# Designing a minibinder for ubiquitin-conjugating enzyme E2 2

The target is ubiquitin-conjugating enzyme E2 2 from flowering plants (Mesangiospermae).

Target sequence: MSTPARKRLMRDFKRLQQDPPAGISGAPQDNNIMLWNAVIFGPDDTPWDGGTFKLSLQFSEDYPNKPPTVRFVSRMFHPNIYADGSICLDILQNQWSPIYDVAAILTSIQSLLCDPNPNSPANSEAARMFSESKREYNRRVREVVEQSWTAD

Starting binder: SNMTLSELLVEIVIAHKRGLISEEEFERLMREVYRKQNIIFDREMRELEEENGGGEEEEEEELLNQ

The predicted pose of the binder on its target:
């Protein structure tokens, strides 16, 4: 039986090859089209600027009817990103739509970096700092940006 | 190095962002990674079609391999 998920993921990769969105890239792993490595660059003129944040995406056979599980591999400090790298983002949960592809997922996560959702705290220290002390929040963000420059 | 194609793609993109490789070298390396990944996709699609069984096509291939 053919797998619509694998056919869709090949199409998603072709879109990334042909029309790459700024500041994001990704590809499936050699031996598993259902598991991807990706990178998101921190947007220019933000505290995230210069960041090179690595992610993994795990797809199921129900893709695109269900979203992938997406995790940051890089260490992050953000109100909506858990300590284990998992992400609290509505399009990866109850606002998922099959029209979203890998490019849209990565672009939305990049946008989340600079636009935290106060209603979905995944890191209470980051959420509190974001609301109470932007200077300290930005300093902590710059620390993870610098950490992103070293290979693991 | 034992990098996978996806790890290599990520590193090429990072190197280009940091100015460590030229635009020409970036384009060349990305073309090669995409070419290799498409070969893998084509192989995986053929294997999936064989596992799901095409009935008559599968039967004909066995007969022809005599």
């Amino acid at each position: 039986m053919s797998t619509p998920a694998r056919k869709r993921l090949m199409r998603d990769f072709k879109r990334l090859q042909q029309d790459p969105p700024a500041g994001i890239s990704g590809a499936p792993q050699d031996n598993n089209i259902m598991l991807w490595n990706a990178v998101i660059f921190g947007p220019d003129d933000t505290p995230w600027d210069g960041g090179t944040f690595k992610l993994s995406l795990q797809f199921s056979e129900d893709y695109p009817n269900k979203p992938p599980t997406v995790r940051f591999v890089s260490r992050m400090f953000h109100p909506n990103i858990y300590a284990d790298g998992s992400i609290c983002l509505d399009i990866l949960q109850n606002q998922w739509s099959p029209i979203y592809d890998v490019a849209a997922i990565l672009t939305s996560i990049q946008s989340l970096l600079c636009d935290p959702n106060p209603n979905s705290p995944a890191n209470s220290e980051a959420a509190r700092m974001f609301s109470e002390s932007k200077r300290e929040y930005n300093r902590r963000v710059r620390e993870v940006v610098e950490q992103s420059w070293t290979a693991d | 190095s034992n990098m996978t194609l996806s790890e290599l793609l990520v590193e090429i993109v990072i190197a280009h962002k940091r100015g460590l490789i030229s635009e020409e070298e970036f384009e060349r390396l990305m073309r090669e990674v995409y070419r290799k990944q498409n070969i893998i996709f084509d192989r995986e699609m053929r294997e999936l079609e064989e596992e799901n069984g095409g009935g008559e096509e599968e039967e004909e291939e066995e007969l022809l391999n005599q």

All structures and binding outcomes here come from computational prediction, and none has been measured.

## The two binding helices

The first candidate carries E11R/I40A/F41W. Per the model, binding moves downward relative to the reference, meaning the best design so far, which is replaced only when a candidate improves on it.

On binder helix 1, Glu11 forms a salt bridge with target Lys54, whereas the positively charged Arg11 finds no lasting partner. On helix 2, Trp41 keeps the contacts of binder Phe41 with target Phe13, Pro28 and Ile33 but loses Met10, and Ala40 gives up a glancing contact with target Asp30. The charge reversal is a plausible cause, but the mutations cannot be separated.

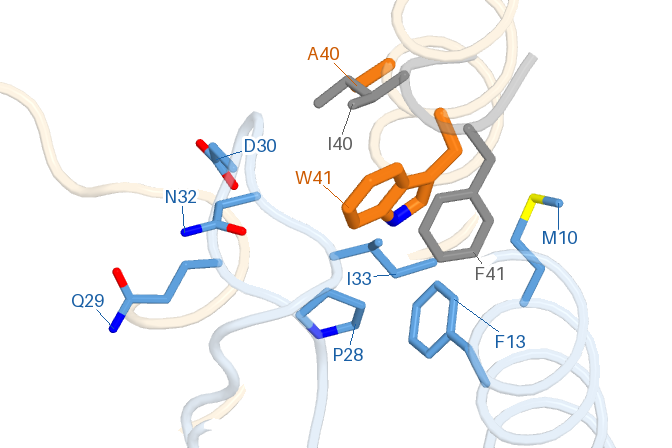
F41W and I40A near target Met10, Phe13, Pro28, Asp30 and Ile33, with old side chains in gray, new ones in orange and target residues in blue. The close-ups each come from a single predicted structure, whose polar contacts are dashed; the discussion ignores those that don't recur across predictions.

Next to the reference, the I14R/N38S/M45D candidate is predicted to bind far worse. It cannot be placed reliably on the target, so only the old contacts offer clues. Binder Ile14 lies against target Val39, Phe41 and Thr52, binder Met45 against target Lys7 and Met10, and binder Asn38 grazes target Lys14 and Gln17. Putting charges into two nonpolar packing positions is probably costly, since charged groups resist losing their water.

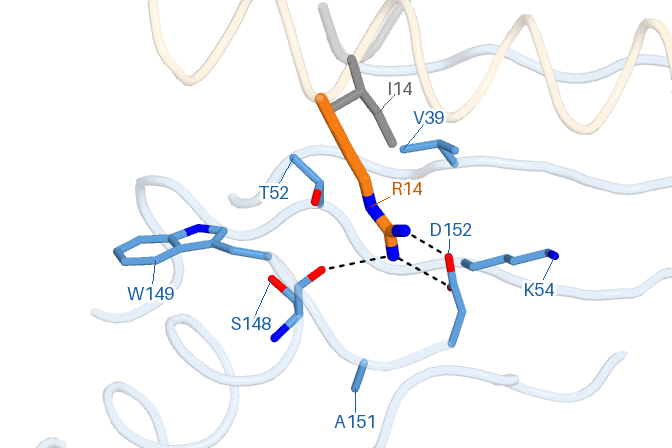
I14R with target Val39, Thr52, Lys54 and Trp149.

## Toward the ends of the helices

Predicted binding after N52R is on par with that of the reference. Binder Asn52, late in helix 2, hydrogen-bonds to the backbone of target Met1 and rests against Met1 and Ser2. Arginine drops these contacts and approaches the like charge of target Lys7. Neither change seems to matter much, perhaps because this edge is open to solvent.

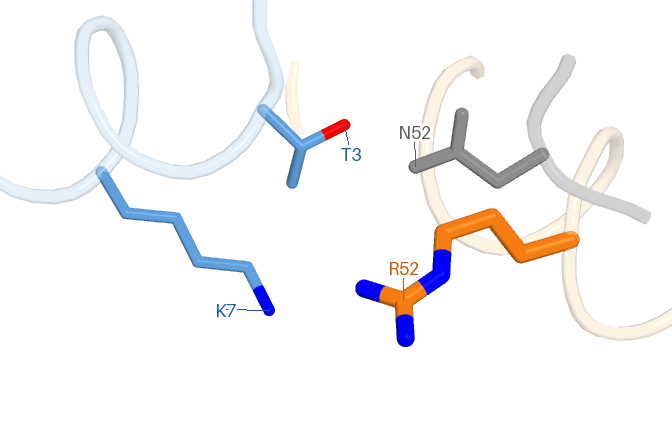
N52R near target Thr3 and Lys7, with the old binder laid onto the new pose.

The modelled interaction between the target and the K17I candidate suffers. At this helix 1 position, lysine and isoleucine both touch target Phe41, but after the mutation binder Ile14 no longer does. A long, flexible side chain may share that ring with its neighbour more easily than a short, branched one. The binder keeps Lys17.

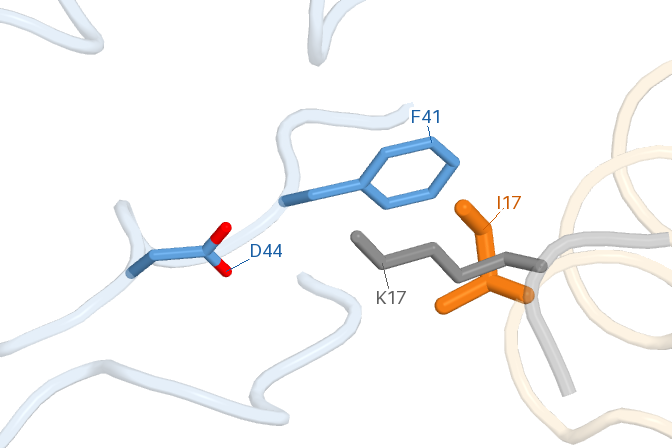
K17I beside target Phe41 and Asp44.

As far as predicted binding goes, N52D is neutral. Aspartate loses the contacts of binder Asn52 with target Met1 and Ser2 and makes no stable replacement. With either charge tolerated, position 52 appears to contribute little: a hydrogen bond seen in a structure is not necessarily an important one.

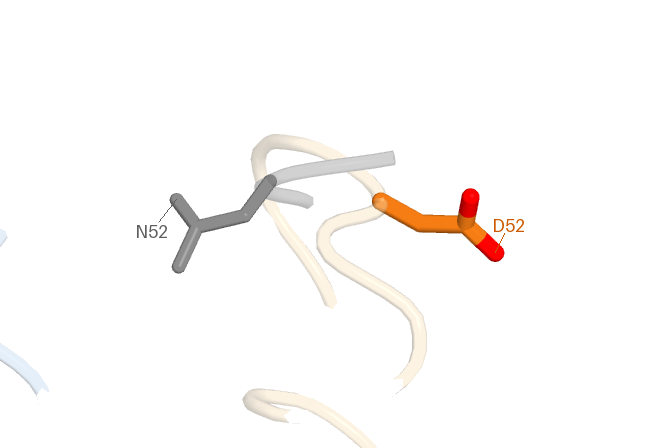
N52D, with the old binder laid onto the new pose and no target residue close enough to draw.

Per the model, M45V moves binding neither up nor down. Valine preserves the packing of binder Met45 against target Lys7 and Met10 and adds Arg6, while binder Phe41 gains target Leu9. A smaller hydrophobic residue apparently suffices on this part of helix 2. The starting design is still the reference.

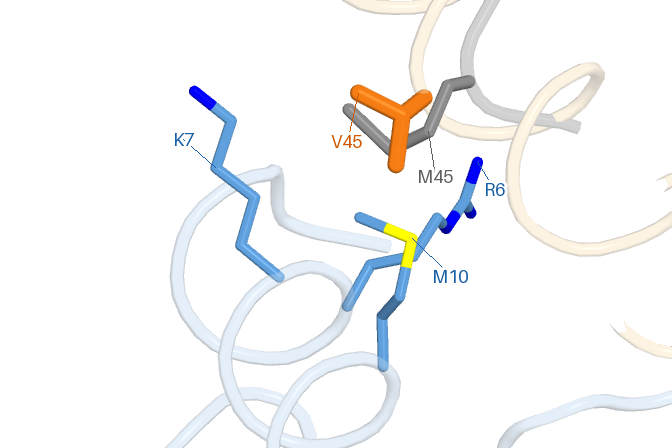
M45V with target Arg6, Lys7 and Met10.

## Helix 1 and the target's sheet

Next to the reference, the L9H/E44M/E56D candidate is predicted to bind better. Binder Leu9 lies against target Gly26 and Ala27; histidine keeps the Ala27 contact and adds a hydrogen bond to target Ser25. On helix 2, Glu44 only brushes target Asn31 and Ile33, whereas methionine settles against Ile33, a suitable nonpolar partner. Binder loop position 56 makes no lasting contact in either form.

Positions 9 and 44 are thus the likelier contributors, though neither is tested alone here. All three mutations pass into the new reference.

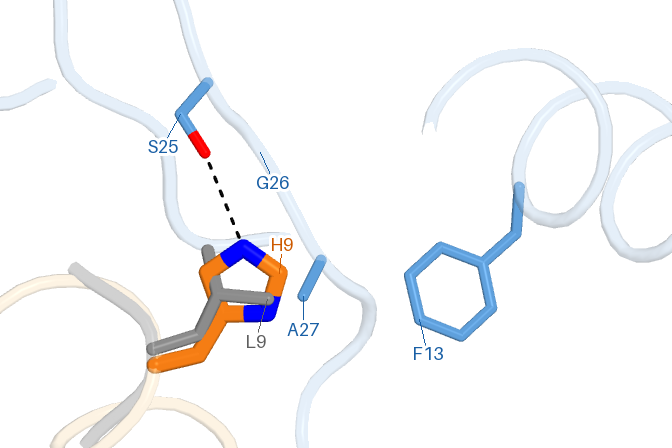
L9H with target Phe13, Ser25, Gly26 and Ala27.

Computed binding after R18D is worse than that of the reference. Binder Arg18 hydrogen-bonds to target Thr52 and leans on Trp149. Aspartate, much shorter and opposite in charge, holds on to neither. Binder Val10 also loses target Asn37, and binder Ile14 loses target Val39, suggesting that the arginine helps seat helix 1 along the sheet.

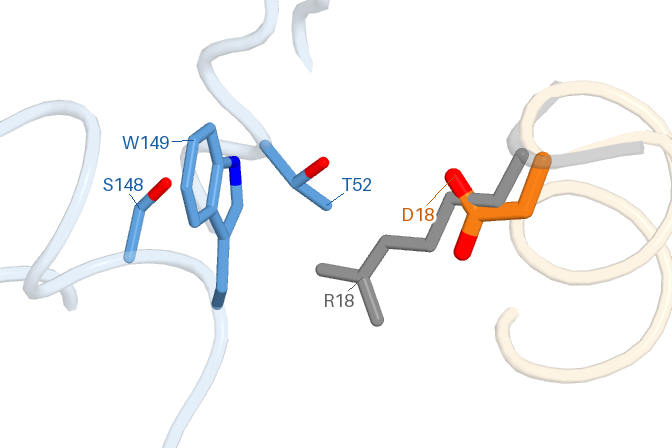
R18D near target Thr52, Ser148 and Trp149.

The predicted interaction between the target and the S6Q/H9W/N38H candidate suffers greatly. Hydrogen bonds disappear from binder Ser6 to target Asp30 and Asn37, from binder His9 to target Ser25, and from binder Asn38 to target Gln17. The binder shifts, placing Gln6 against target Ser25, Gly26 and Asn37, and Trp9 across a patch including target Ile24, Val39 and Phe41. Binder Leu5 also lets go of target Asp30.

The bulkier side chains may push helix 1 out of position, although no single mutation can be blamed. The new packing evidently does not compensate.

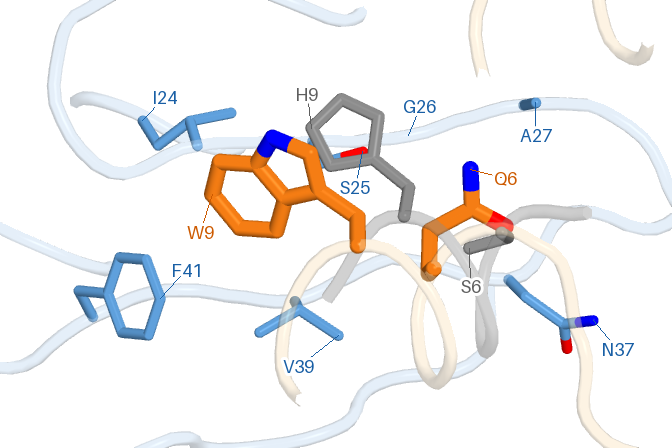
S6Q and H9W near target Ile24, Ser25, Gly26, Asn37, Val39 and Phe41, with the old binder laid onto the new pose.

As far as binding the target goes, V13M is predicted to be neutral. Binder Val13 touches target Ser25 and Phe41, while methionine touches only Ser25. Binder Ile14 also loses target Phe41, but binder Arg18 gains a hydrogen bond to the backbone of target Ser148. These changes may offset each other, and Val13 stays.

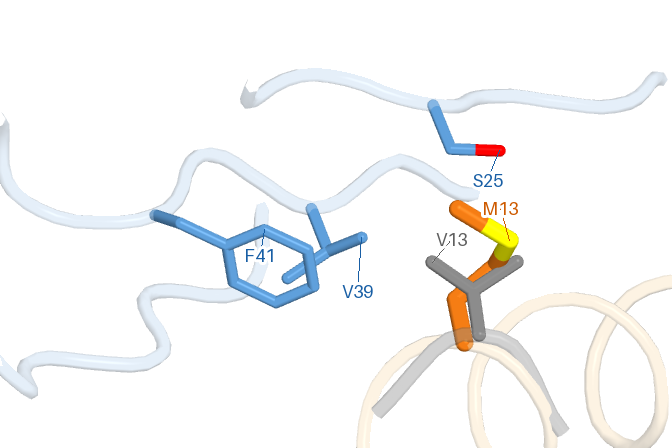
V13M beside target Ser25, Val39 and Phe41.

Per the model, binding after S6R/V13S/M45Q moves sharply downward. No dependable arrangement of the complex emerges, so the new contacts are unknown. In the reference, binder Ser6 hydrogen-bonds to target Asp30 and Asn37, binder Val13 covers target Ser25 and Phe41, and binder Met45 meets target Lys7. Arginine may crowd the first site, while polar replacements may weaken packing at the others.

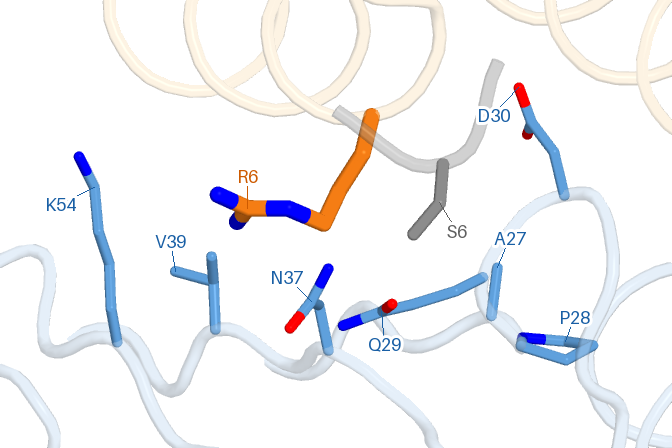
S6R with target Ala27, Pro28, Asp30 and Asn37.

Next to the reference, the H9N candidate is expected to bind better. Asparagine keeps the contact with target Ala27 but gives up histidine's hydrogen bond to Ser25, so that bond appears dispensable. Meanwhile, binder Ser6 gains hydrogen bonds to the backbone of target Ala27 and Pro28. A compact polar residue at position 9 may let the helix sit more snugly on the strand. Asn9 is carried forward.

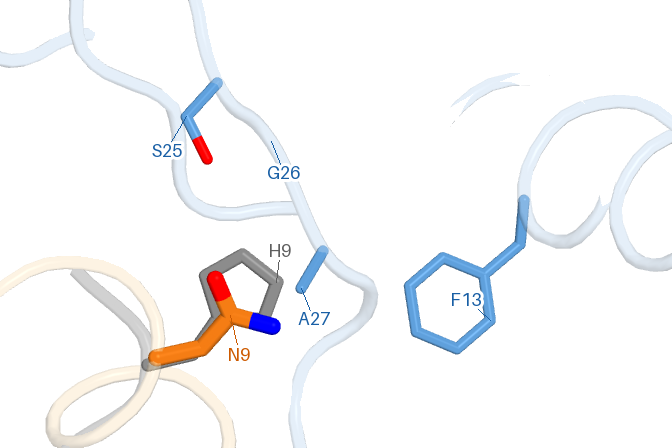
H9N with target Phe13, Ser25, Gly26 and Ala27.

## The target's first helix and Asp30 loop

Predicted binding after E7D/Q37K/E61R is far worse than that of the reference. The binder's placement becomes too uncertain to read contacts from. Beforehand, binder Gln37 on helix 2 rests against target Phe13, binder Glu7 skims target Asn37, and Glu61 on binder helix 3 has no steady partner. A new charge beside the aromatic ring is one possible cause, but these contacts do not explain so large a loss.

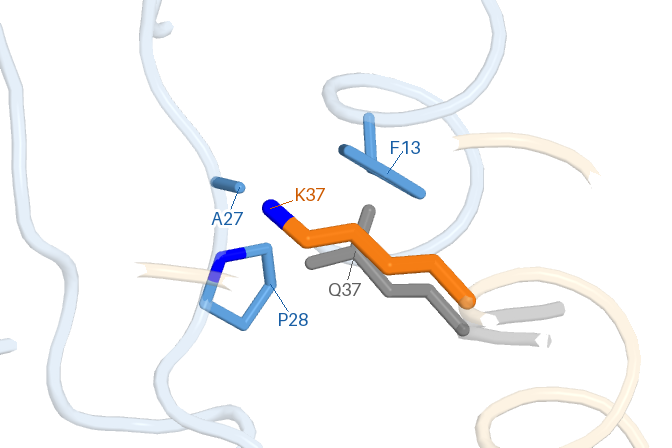
Q37K with target Phe13, Ala27 and Pro28.

The modelled interaction between the target and the S6G candidate is essentially unaffected. Glycine retains the bond from the binder's backbone to target Asp30, but loses serine's hydrogen bonds to target Ala27, Pro28 and Asn37 and its contact with Gln29. Since glutamine and arginine here both occur in much poorer candidates, albeit alongside other mutations, small size may matter more than the hydroxyl. This also cautions against explaining H9N by the serine's bonds alone. The reference keeps Ser6.

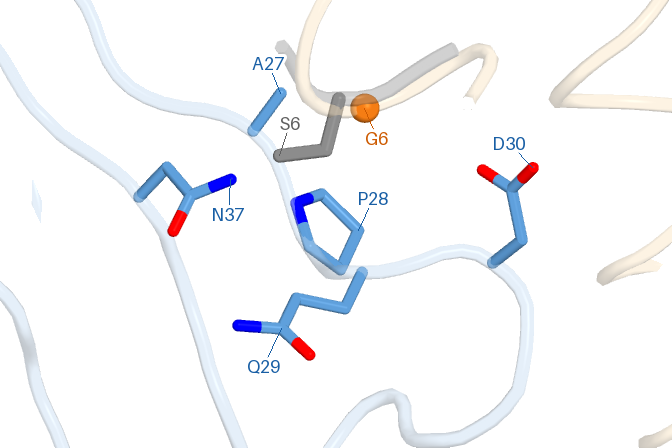
S6G beside target Ala27, Pro28, Gln29, Asp30 and Asn37.

As far as predicted binding goes, L48F is beneficial. Leu48 on binder helix 2 contacts target Thr3 and Arg6, and phenylalanine extends that coverage to Met1 and Ser2. Binder Phe41 gains target Gln29 and binder Met45 gains target Ile33, although binder Leu5 and Ser6 shed some contacts. The broad ring plausibly gives helix 2 a better hold on the target's amino terminus. This candidate becomes the reference.

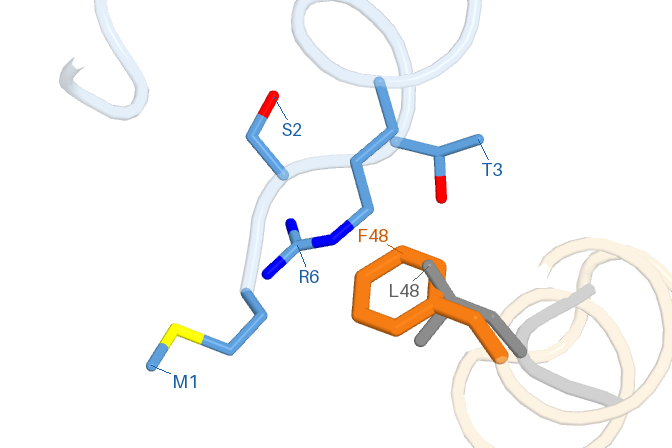
L48F with target Met1, Ser2, Thr3 and Arg6.

## The centre and margins of the interface

Per the model, I14F moves binding steeply downward. Binder Ile14 touches target Phe41 and Thr52, whereas phenylalanine keeps only Thr52. Binder Arg18 also loses its hydrogen bond to that threonine, and a new bond from binder Asn9 to target Ser25 does not make up for the losses. Both side chains are hydrophobic, so shape is the likely issue: a rigid ring seems not to fit where isoleucine does.

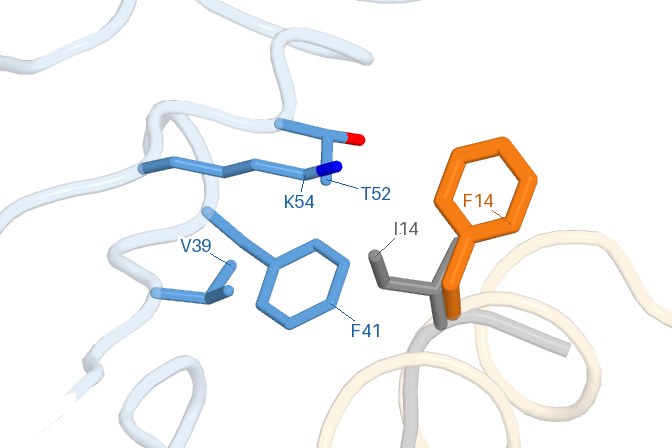
I14F among target Val39, Phe41, Thr52 and Lys54.

Next to the reference, the L8I candidate is predicted to bind about equally well. Neither side chain at this helix 1 position has a persistent contact with the target, so exchanging one isomer for the other presumably changes little. The binder keeps Leu8.

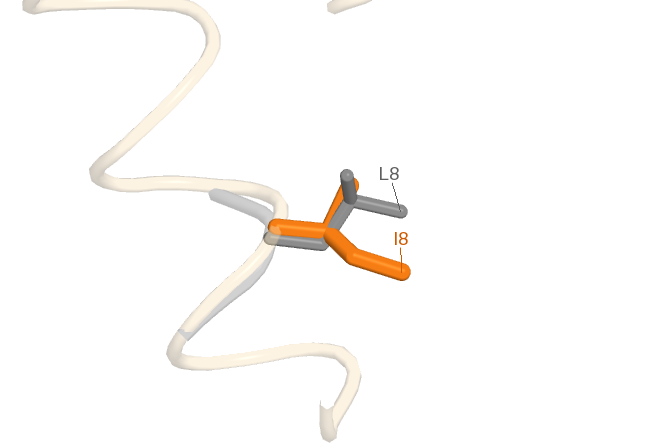
L8I, with no target residue near enough to be drawn.

Computed binding after F48D is on par with that of the reference. Aspartate loses the ring's packing against target Met1, Thr3 and Arg6, but still touches Ser2 and forms a salt bridge with Arg6. Binder Met45 also gains target Ser2. Charge pairing appears to substitute for broad packing, so the site need not have an aromatic residue. With no clear gain, Phe48 remains.

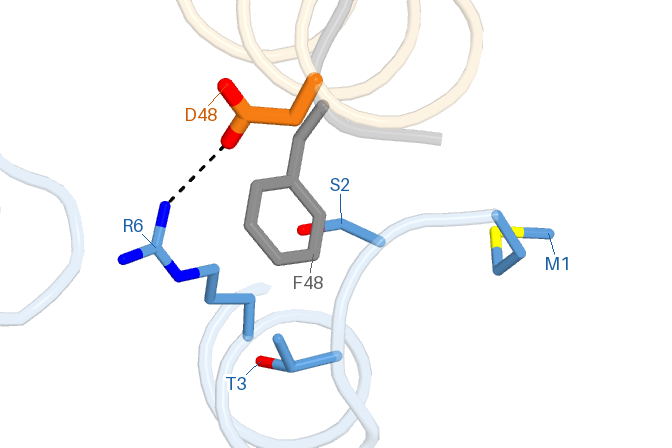
F48D with target Met1, Ser2, Thr3 and Arg6.

## The interface as a whole

The best design overall carries L9N/E44M/L48F/E56D. It is predicted to bind far better than the starting binder, and its interface is modelled with confidence.

Final sequence: SNMTLSELNVEIVIAHKRGLISEEEFERLMREVYRKQNIIFDRMMREFEEENGGGDEEEEEELLNQ

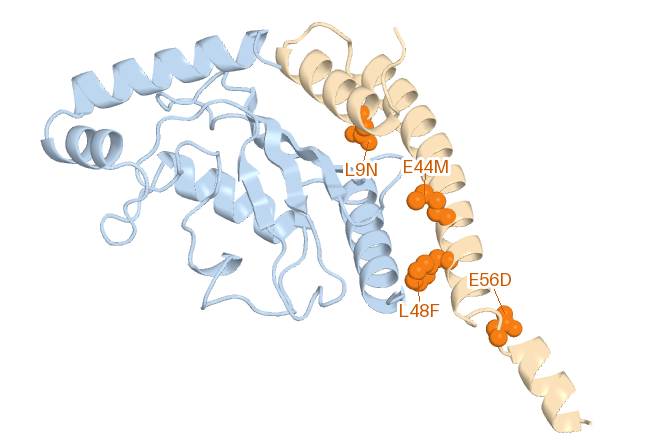
The whole final complex, with the target in pale blue, the binder in pale orange and the side chains of L9N/E44M/L48F/E56D as orange spheres.

Along the target's sheet, the predictions favor a closely fitting helix 1. Binder position 6 suits a small residue, serine or glycine, with the backbone at positions 5 and 6 bonding to target Asp30. Asparagine does best among the residues tried at position 9. Compact aliphatic side chains at binder positions 10, 13 and 14 cover target Val39, Phe41 and Thr52, with methionine tolerated at 13. Long charged residues border this patch: binder Lys17 lies on target Phe41 and pairs with Asp44, and binder Arg18 bonds to target Thr52. Binder Glu11 pairs with target Lys54, though its value is not tested alone.

On helix 2, the predictions favor mostly nonpolar packing. Binder Phe41, Met44 and Met45 together cover target Met10, Phe13, Pro28 and Ile33, and valine also serves at 45. Binder Tyr34, Gln37 and Asn38 meet target Phe13 and Gln17. Position 48 does well with either a ring spanning the target's amino terminus or an acid paired with target Arg6, while binder positions 8 and 52 tolerate the changes tried.

The clearest things to avoid in the binder, each predicted to weaken binding by itself, are phenylalanine at 14, isoleucine at 17 and aspartate at 18. With less certainty, because the mutations come in groups, the predictions also disfavor bulky residues at 6 and 9 and new charges at the packing positions 14, 37 and 45.